Biochemist: A tryptophan sits on one of the helices that this nanobody faces. The target is an antibiotic biosynthesis monooxygenase from Hyphomicrobiales.

Target sequence: MSEKEHEQTGPIFAAIRRGKVKPGTAEEFAARVKAGALPAMKKMDGFKAYFLVAGAEDTIIAVSLFTNKAVAETSTQTLMPWIKENLGPLLASPTEAIDGEVIVSDTA

Starting nanobody: QVQLVESGGGLVQAGGSLRLSCAASGSGFSIIVMGWYRQAPGKQRELVAVINLGGKTKYADSVEGRSTISSDNAKNTVYLQLSSLKPEDTAVYYCNAEALRLRGPIELLDYWGQGTQVTVSS

Folding the sequences together gives this model.
Amino acid sequence: MSEKEHEQTGPIFAAIRRGKVKPGTAEEFAARVKAGALPAMKKMDGFKAYFLVAGAEDTIIAVSLFTNKAVAETSTQTLMPWIKENLGPLLASPTEAIDGEVIVSDTA
Amino acid sequence: QVQLVESGGGLVQAGGSLRLSCAASGSGFSIIVMGWYRQAPGKQRELVAVINLGGKTKYADSVEGRSTISSDNAKNTVYLQLSSLKPEDTAVYYCNAEALRLRGPIELLDYWGQGTQVTVSS
């Protein structure tokens, strides 16, 4: 089974959104993601992982991992109406999109 | 609310083909997955084929190689091409959509069409 032991995980594309939530709304933001966006993304072929990071000063960073850019774009286009209606009200400002190929990945 | 309208069913001879269509309409939802299920008399409803917005398809073993699901996302329409039809394919075929509600309680919901009858004669 040596060839399976050298198997690559395959390409990963990251769709990253960075922004700020309104004060006191990070917990509700996370709850809405867990109830809506995350179940929907898990139905999309090529979805690999999701991380929602809370930073200092009401910073929120959403990291979505996909097998390729096309799946990431389809996921974004599909979910944008829902995000606008359900997450938008909790944001203090529009988010910044930072997308790219993952060039190093490892898990412990 | 999502409304699903199936068409294309009917009577066909064994070995024949049919193309089923399902058009989704309505507002207030984001549709995530669409597909086809079928229910023969006296049997439970079973998966036939599904397609997600990424274009990935999944087929039941019983129709694999004899069916093709496709979508026209601009029209919110999915198609099921059935070929080499057998009497065992006789059933009511239902369109399904899994959709995320935009407003109100947050949940992923299943919507079903009224069904279209497919009858395959020997």

How should I read the trials?

Structural biologist: The structures, and every verdict on whether binding improves, weakens or holds, are computed rather than measured. Numbering runs sequentially along each chain, with no antibody scheme. Swaps are always in the binder, and each trial is compared with the baseline, the best design so far.

Biochemist: Start with I32W in CDR1, where the isoleucine packs against target A40 and K43.

Structural biologist: It ranks far worse, and no reliable pose emerges. The indole may be too bulky for that space.

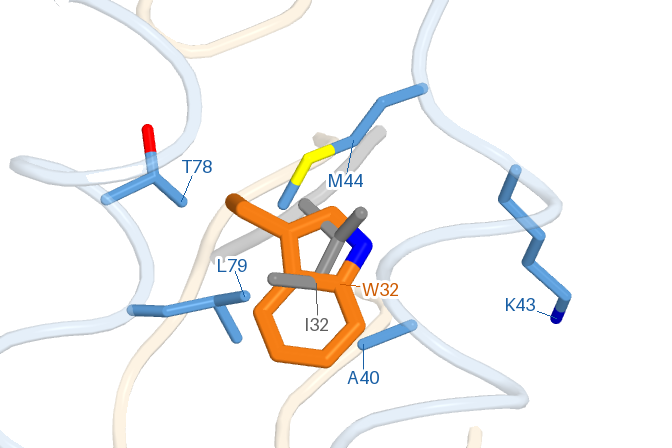
I32W beside target A40, K43, M44, T78 and L79, with the old side chain gray, the new one orange and the target's residues blue. Dashes in these pictures mark polar contacts in a single prediction; a bond that most other predictions lack is treated as absent in the text.

Biochemist: What about N52D in CDR2? The asparagine only grazes target K43, M44 and D45.

Structural biologist: That ranks better and becomes the baseline. The aspartate brushes M44 and D45, while binder S30 loses its hydrogen bond to target T78 and binder I32 loses its packing on K43. These contacts don't explain the gain.

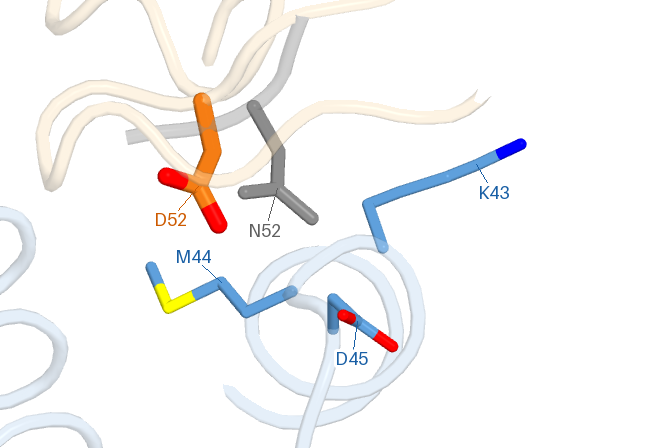
N52D with target K43, M44 and D45.

Biochemist: Next come L53F, R101P and E107G together. L53 rests on target T78. In CDR3, R101 now just skims target W82, our tryptophan, and N86, while E107 skims A35.

Structural biologist: The trio ranks better, and all three carry forward. F53 stays on T78, and P101 and G107 make only light contact. Binder S30 regains its hydrogen bond, though binder I106 leaves W82 and N86. A broader side chain at 53 or a reshaped CDR3 could help, but no swap can be credited alone.

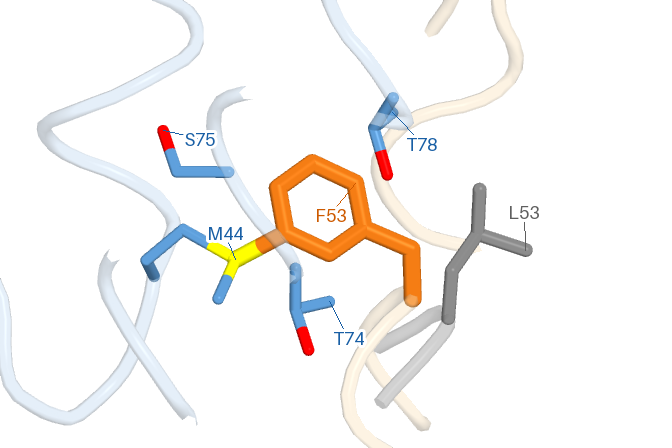
L53F with target M44, T74, S75 and T78.

Biochemist: And P101A, replacing the proline that lies lightly against target W82 and N86?

Structural biologist: The ranking is about the same, so proline stays. A101 hydrogen-bonds to W82 through its backbone, which suggests the side chain matters little.

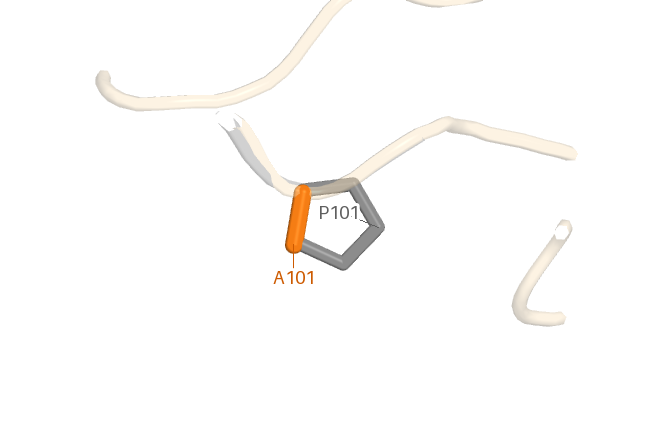
P101A, with no target residue near enough to draw.

Biochemist: S30I changes the CDR1 serine that hydrogen-bonds to the backbone of target T78.

Structural biologist: It ranks better and is kept. Isoleucine packs against target T78, L79, P81 and W82, and covering that largely nonpolar patch probably outweighs an exposed hydrogen bond. Binder P101 also gains a backbone bond to W82, while binder L100 loses contact with A40.

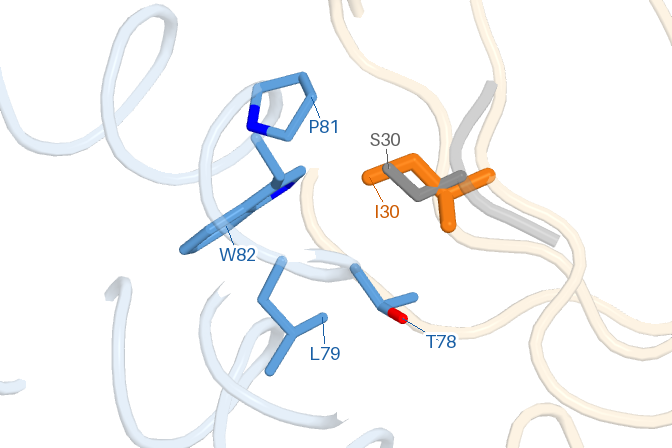
S30I with target T78, L79, P81 and W82.

Biochemist: Now I32W with L100G and L108K. I32 sits on target A40 and K43, L100 on G36 and W82, and L108 on P39 and K43.

Structural biologist: This ranks far worse, with no trustworthy pose. Crowding at 32, a cavity at 100 and a positive charge beside target K43 are all plausible, but they can't be separated here.

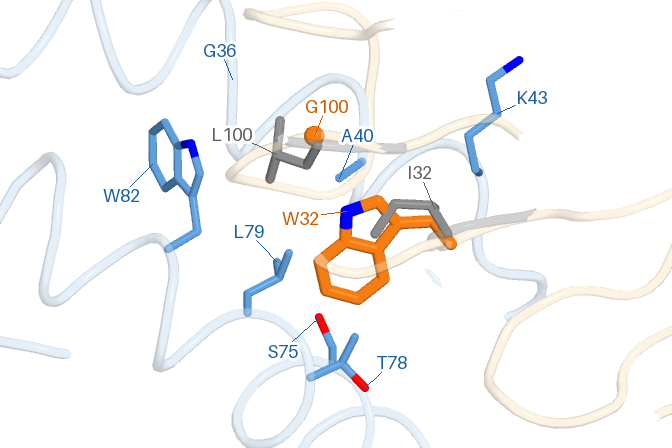
I32W and L100G, laid onto the earlier design's pose, with target G36, A40, K43, S75, T78, L79 and W82.

Biochemist: How about E98D with G107Y? E98 packs against target K43 and forms a salt bridge with it, while G107 hardly meets A35 and G36.

Structural biologist: The pair ranks worse. D98 keeps the salt bridge but loses the packing, and Y107 settles on A35. Either the shorter acid or the loss of glycine's flexibility might be responsible.

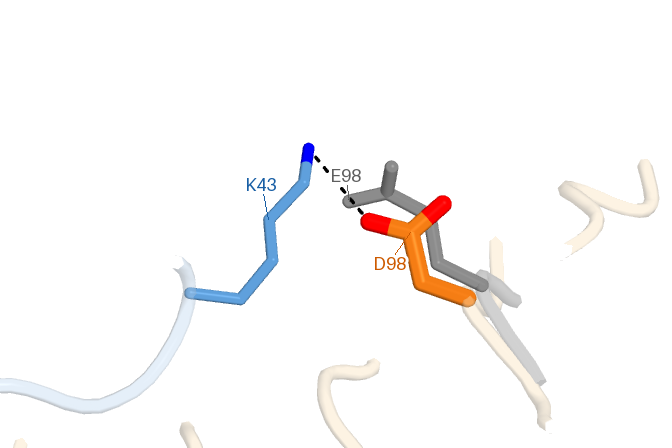
E98D with target K43.

Biochemist: I32W returns alone on the current baseline, where the isoleucine again lies on target A40 and K43.

Structural biologist: Once more it ranks far worse. This time there is a pose: tryptophan hydrogen-bonds to the A40 backbone and touches A40, K43, M44, T78 and L79. But binder D52 loses a hydrogen bond to the target D45 backbone, and binder F53 leaves S75. The ring seems to gain its contacts by displacing CDR2.

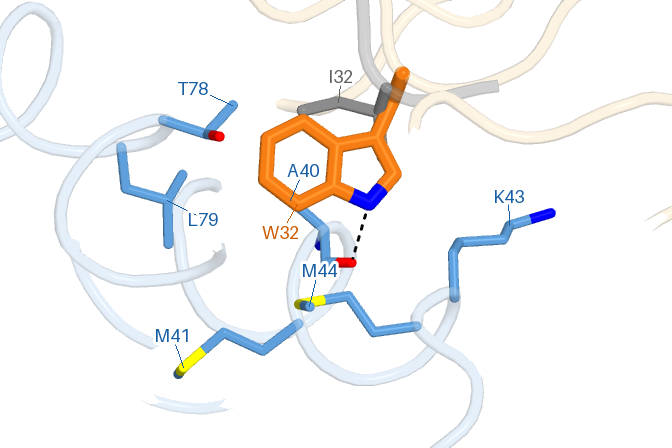
I32W with target A40, M41, K43, M44, T78 and L79.

Biochemist: Then I30L with L108S? I30 covers target T78, L79, P81 and W82, and L108 covers P39 and K43.

Structural biologist: Together they rank far worse and yield no dependable pose. Serine gives up leucine's nonpolar surface, a likely cost, though the altered branching at 30 may contribute.

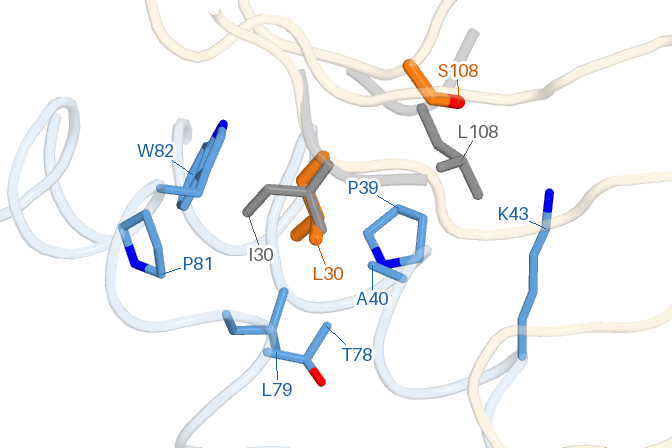
I30L and L108S with target P39, A40, K43, T78, L79, P81 and W82.

Biochemist: F53Y adds a hydroxyl to a ring that now contacts target M44, T74, S75 and T78.

Structural biologist: The ranking holds roughly level, and phenylalanine remains. Tyrosine packs only on T74 and T78, so the other two contacts may be worth little.

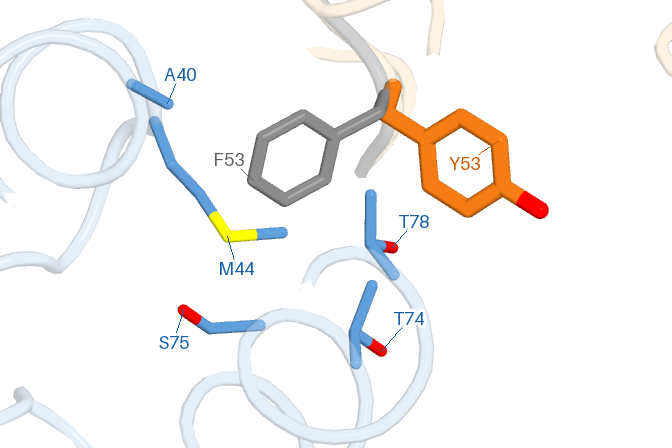
F53Y with target A40, M44, T74, S75 and T78.

Biochemist: What does I106F do? That CDR3 isoleucine leans on target R32 and A35.

Structural biologist: It ranks worse. Phenylalanine finds no stable contact with the target, and binder F53 slips off S75. A flat ring apparently fits this helix less well than a compact branched chain.

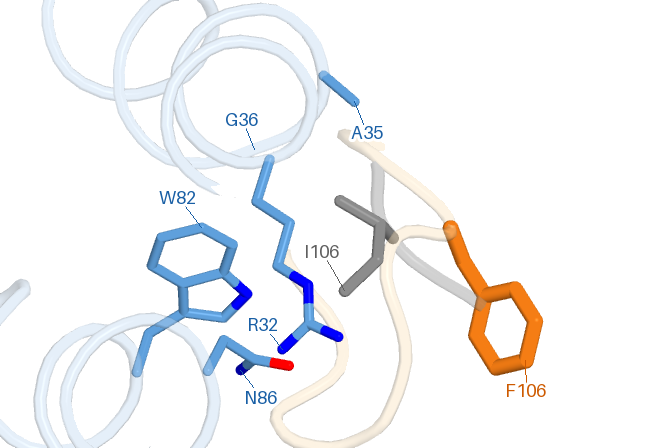
I106F with target R32, A35, G36, W82 and N86.

Biochemist: I30N puts an amide where isoleucine meets target T78, L79, P81 and W82.

Structural biologist: That design ranks worse. Asparagine hydrogen-bonds to the T78 backbone and to W82, and binder L100 regains A40, but the packing at 30 shrinks to P81. As with serine, polar bonds seem a poor substitute for covering this patch.

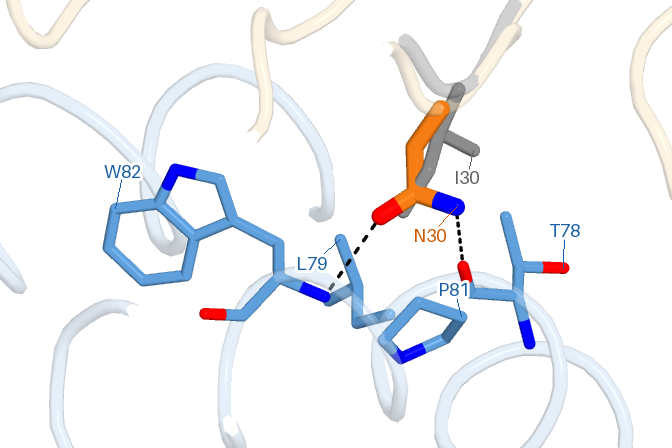
I30N with target T78, L79, P81 and W82.

Biochemist: And L102Y? The leucine packs on target P81 and W82, and its backbone hydrogen-bonds to N86.

Structural biologist: Tyrosine ranks worse. It preserves all those contacts, but binder I30 comes away from P81, so it may disturb a neighbor sharing the same surface.

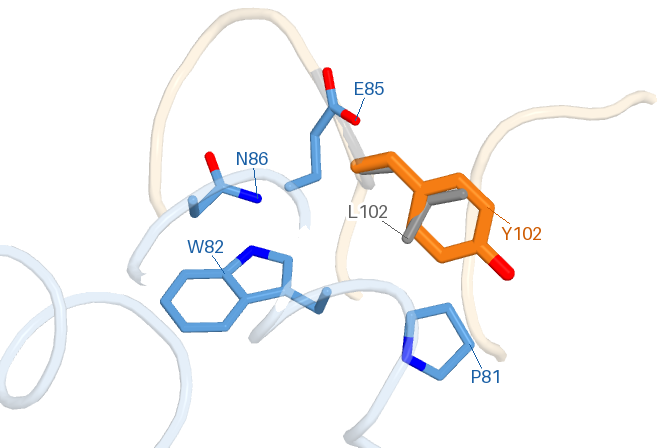
L102Y with target P81, W82, E85 and N86.

Biochemist: L100M changes the leucine lying against target G36 and W82.

Structural biologist: It ranks far worse, without a credible pose. Methionine is also nonpolar, so shape probably matters: branched leucine may fill the space over glycine as a slender, flexible chain cannot.

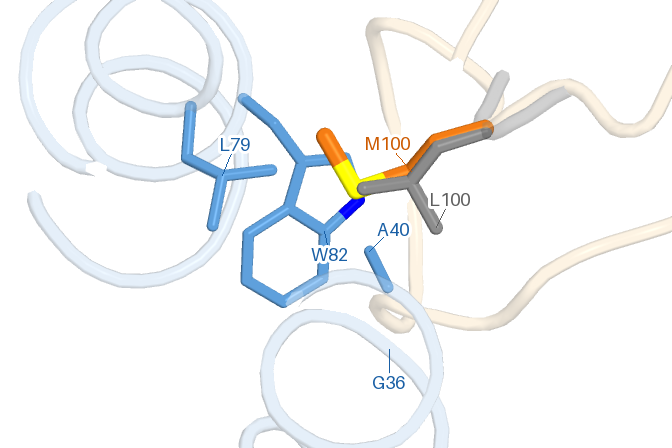
L100M, laid onto the earlier design's pose, with target G36, A40, L79 and W82.

Biochemist: Next is L108N alone, at the leucine on target P39 and K43.

Structural biologist: Here the design ranks far worse. Asparagine loses both contacts and packs on A40 instead. Its size is close to leucine's, which suggests that the proline ring and the lysine's carbon chain need a nonpolar partner.

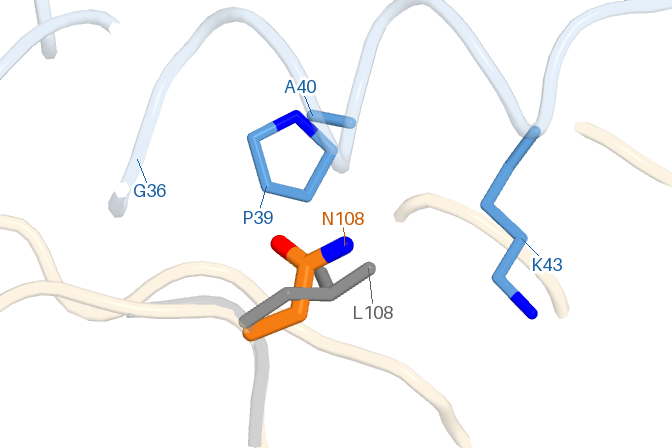
L108N with target G36, P39, A40 and K43.

Biochemist: What about F53A with L102F? F53 spans target M44, T74, S75 and T78, while L102 touches P81 and W82 and bonds to N86.

Structural biologist: They rank about even with the baseline, which stands. A53 merely brushes M44 and T78, F102 retains leucine's contacts, and binder I32 loses K43. The ring at 53 may be dispensable, and tyrosine's trouble at 102 may be its hydroxyl, although these two swaps could offset each other.

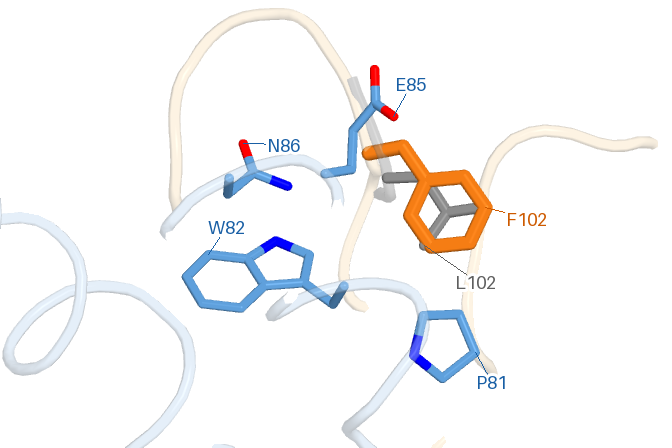
L102F with target P81, W82, E85 and N86.

Biochemist: Now I30S, F53L and L108G. I30 lies on target T78, L79, P81 and W82, F53 on M44, T74, S75 and T78, and L108 on P39 and K43.

Structural biologist: The combination ranks far worse, and no convincing pose forms. Stripping nonpolar cover from 30 and 108 would fit the earlier trials, but the blame can't be divided.

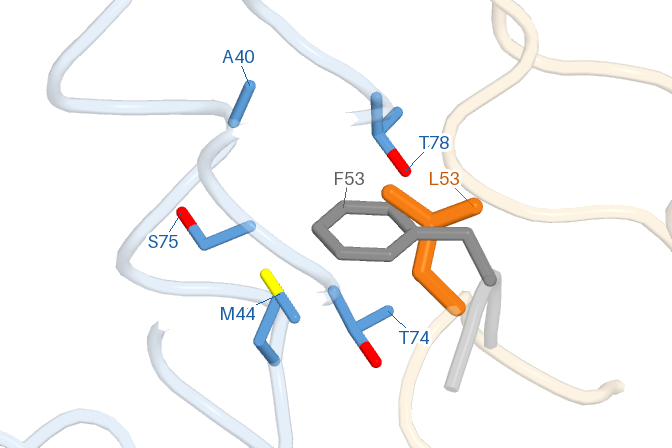
F53L with target A40, M44, T74, S75 and T78.

Biochemist: And K56G with P101L? In CDR2, K56 packs against target D45, and P101's backbone bonds to W82.

Structural biologist: This pair ranks better and becomes the baseline. G56 scarcely reaches D45, and L101 keeps the backbone bond. Binder D52 now packs on target M44, and binder L100 on A40. The loops may seat more closely, though neither swap is isolated.

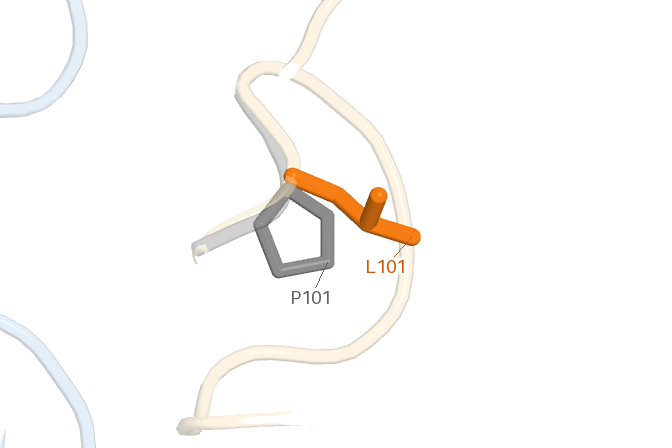
P101L, with no target residue near enough to draw.

Biochemist: Which design comes out on top?

Structural biologist: That last one, carrying S30I, N52D, L53F, K56G, R101L and E107G. It ranks far better than the start, and its predicted interface is confident.

Final nanobody: QVQLVESGGGLVQAGGSLRLSCAASGSGFIIIVMGWYRQAPGKQRELVAVIDFGGGTKYADSVEGRSTISSDNAKNTVYLQLSSLKPEDTAVYYCNAEALLLRGPIGLLDYWGQGTQVTVSS

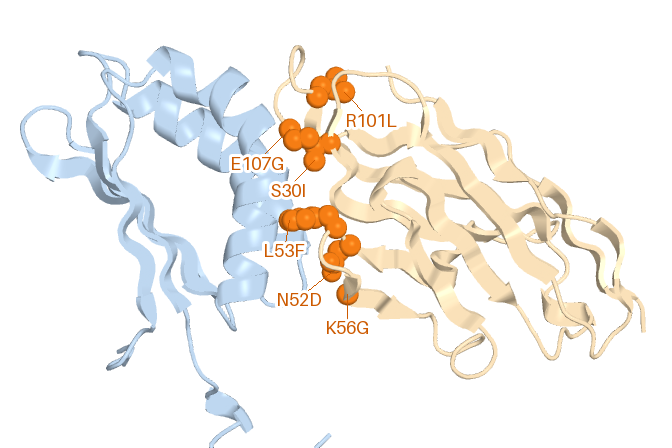
The final complex, with the target pale blue, the binder pale orange and side chains that differ from the start as orange spheres.

Biochemist: So what does this target want from a binder?

Structural biologist: The predictions favor branched, nonpolar side chains against its helices. Binder I30, L100 and L102 gather around target W82, binder I32 and L108 meet A40 and K43, and binder I106 rests on R32 and A35. Aspartate is favored over asparagine at binder 52, beside target M44 and D45. Binder E98 and R103 make salt bridges to target K43 and E85, though neither is tested alone. Binder positions 53 and 101 look tolerant.

The predictions argue against tryptophan at binder 32, methionine at 100, tyrosine at 102, phenylalanine at 106, and polar side chains at 30 or 108. Close fit appears to count for more than added bulk or extra hydrogen bonds.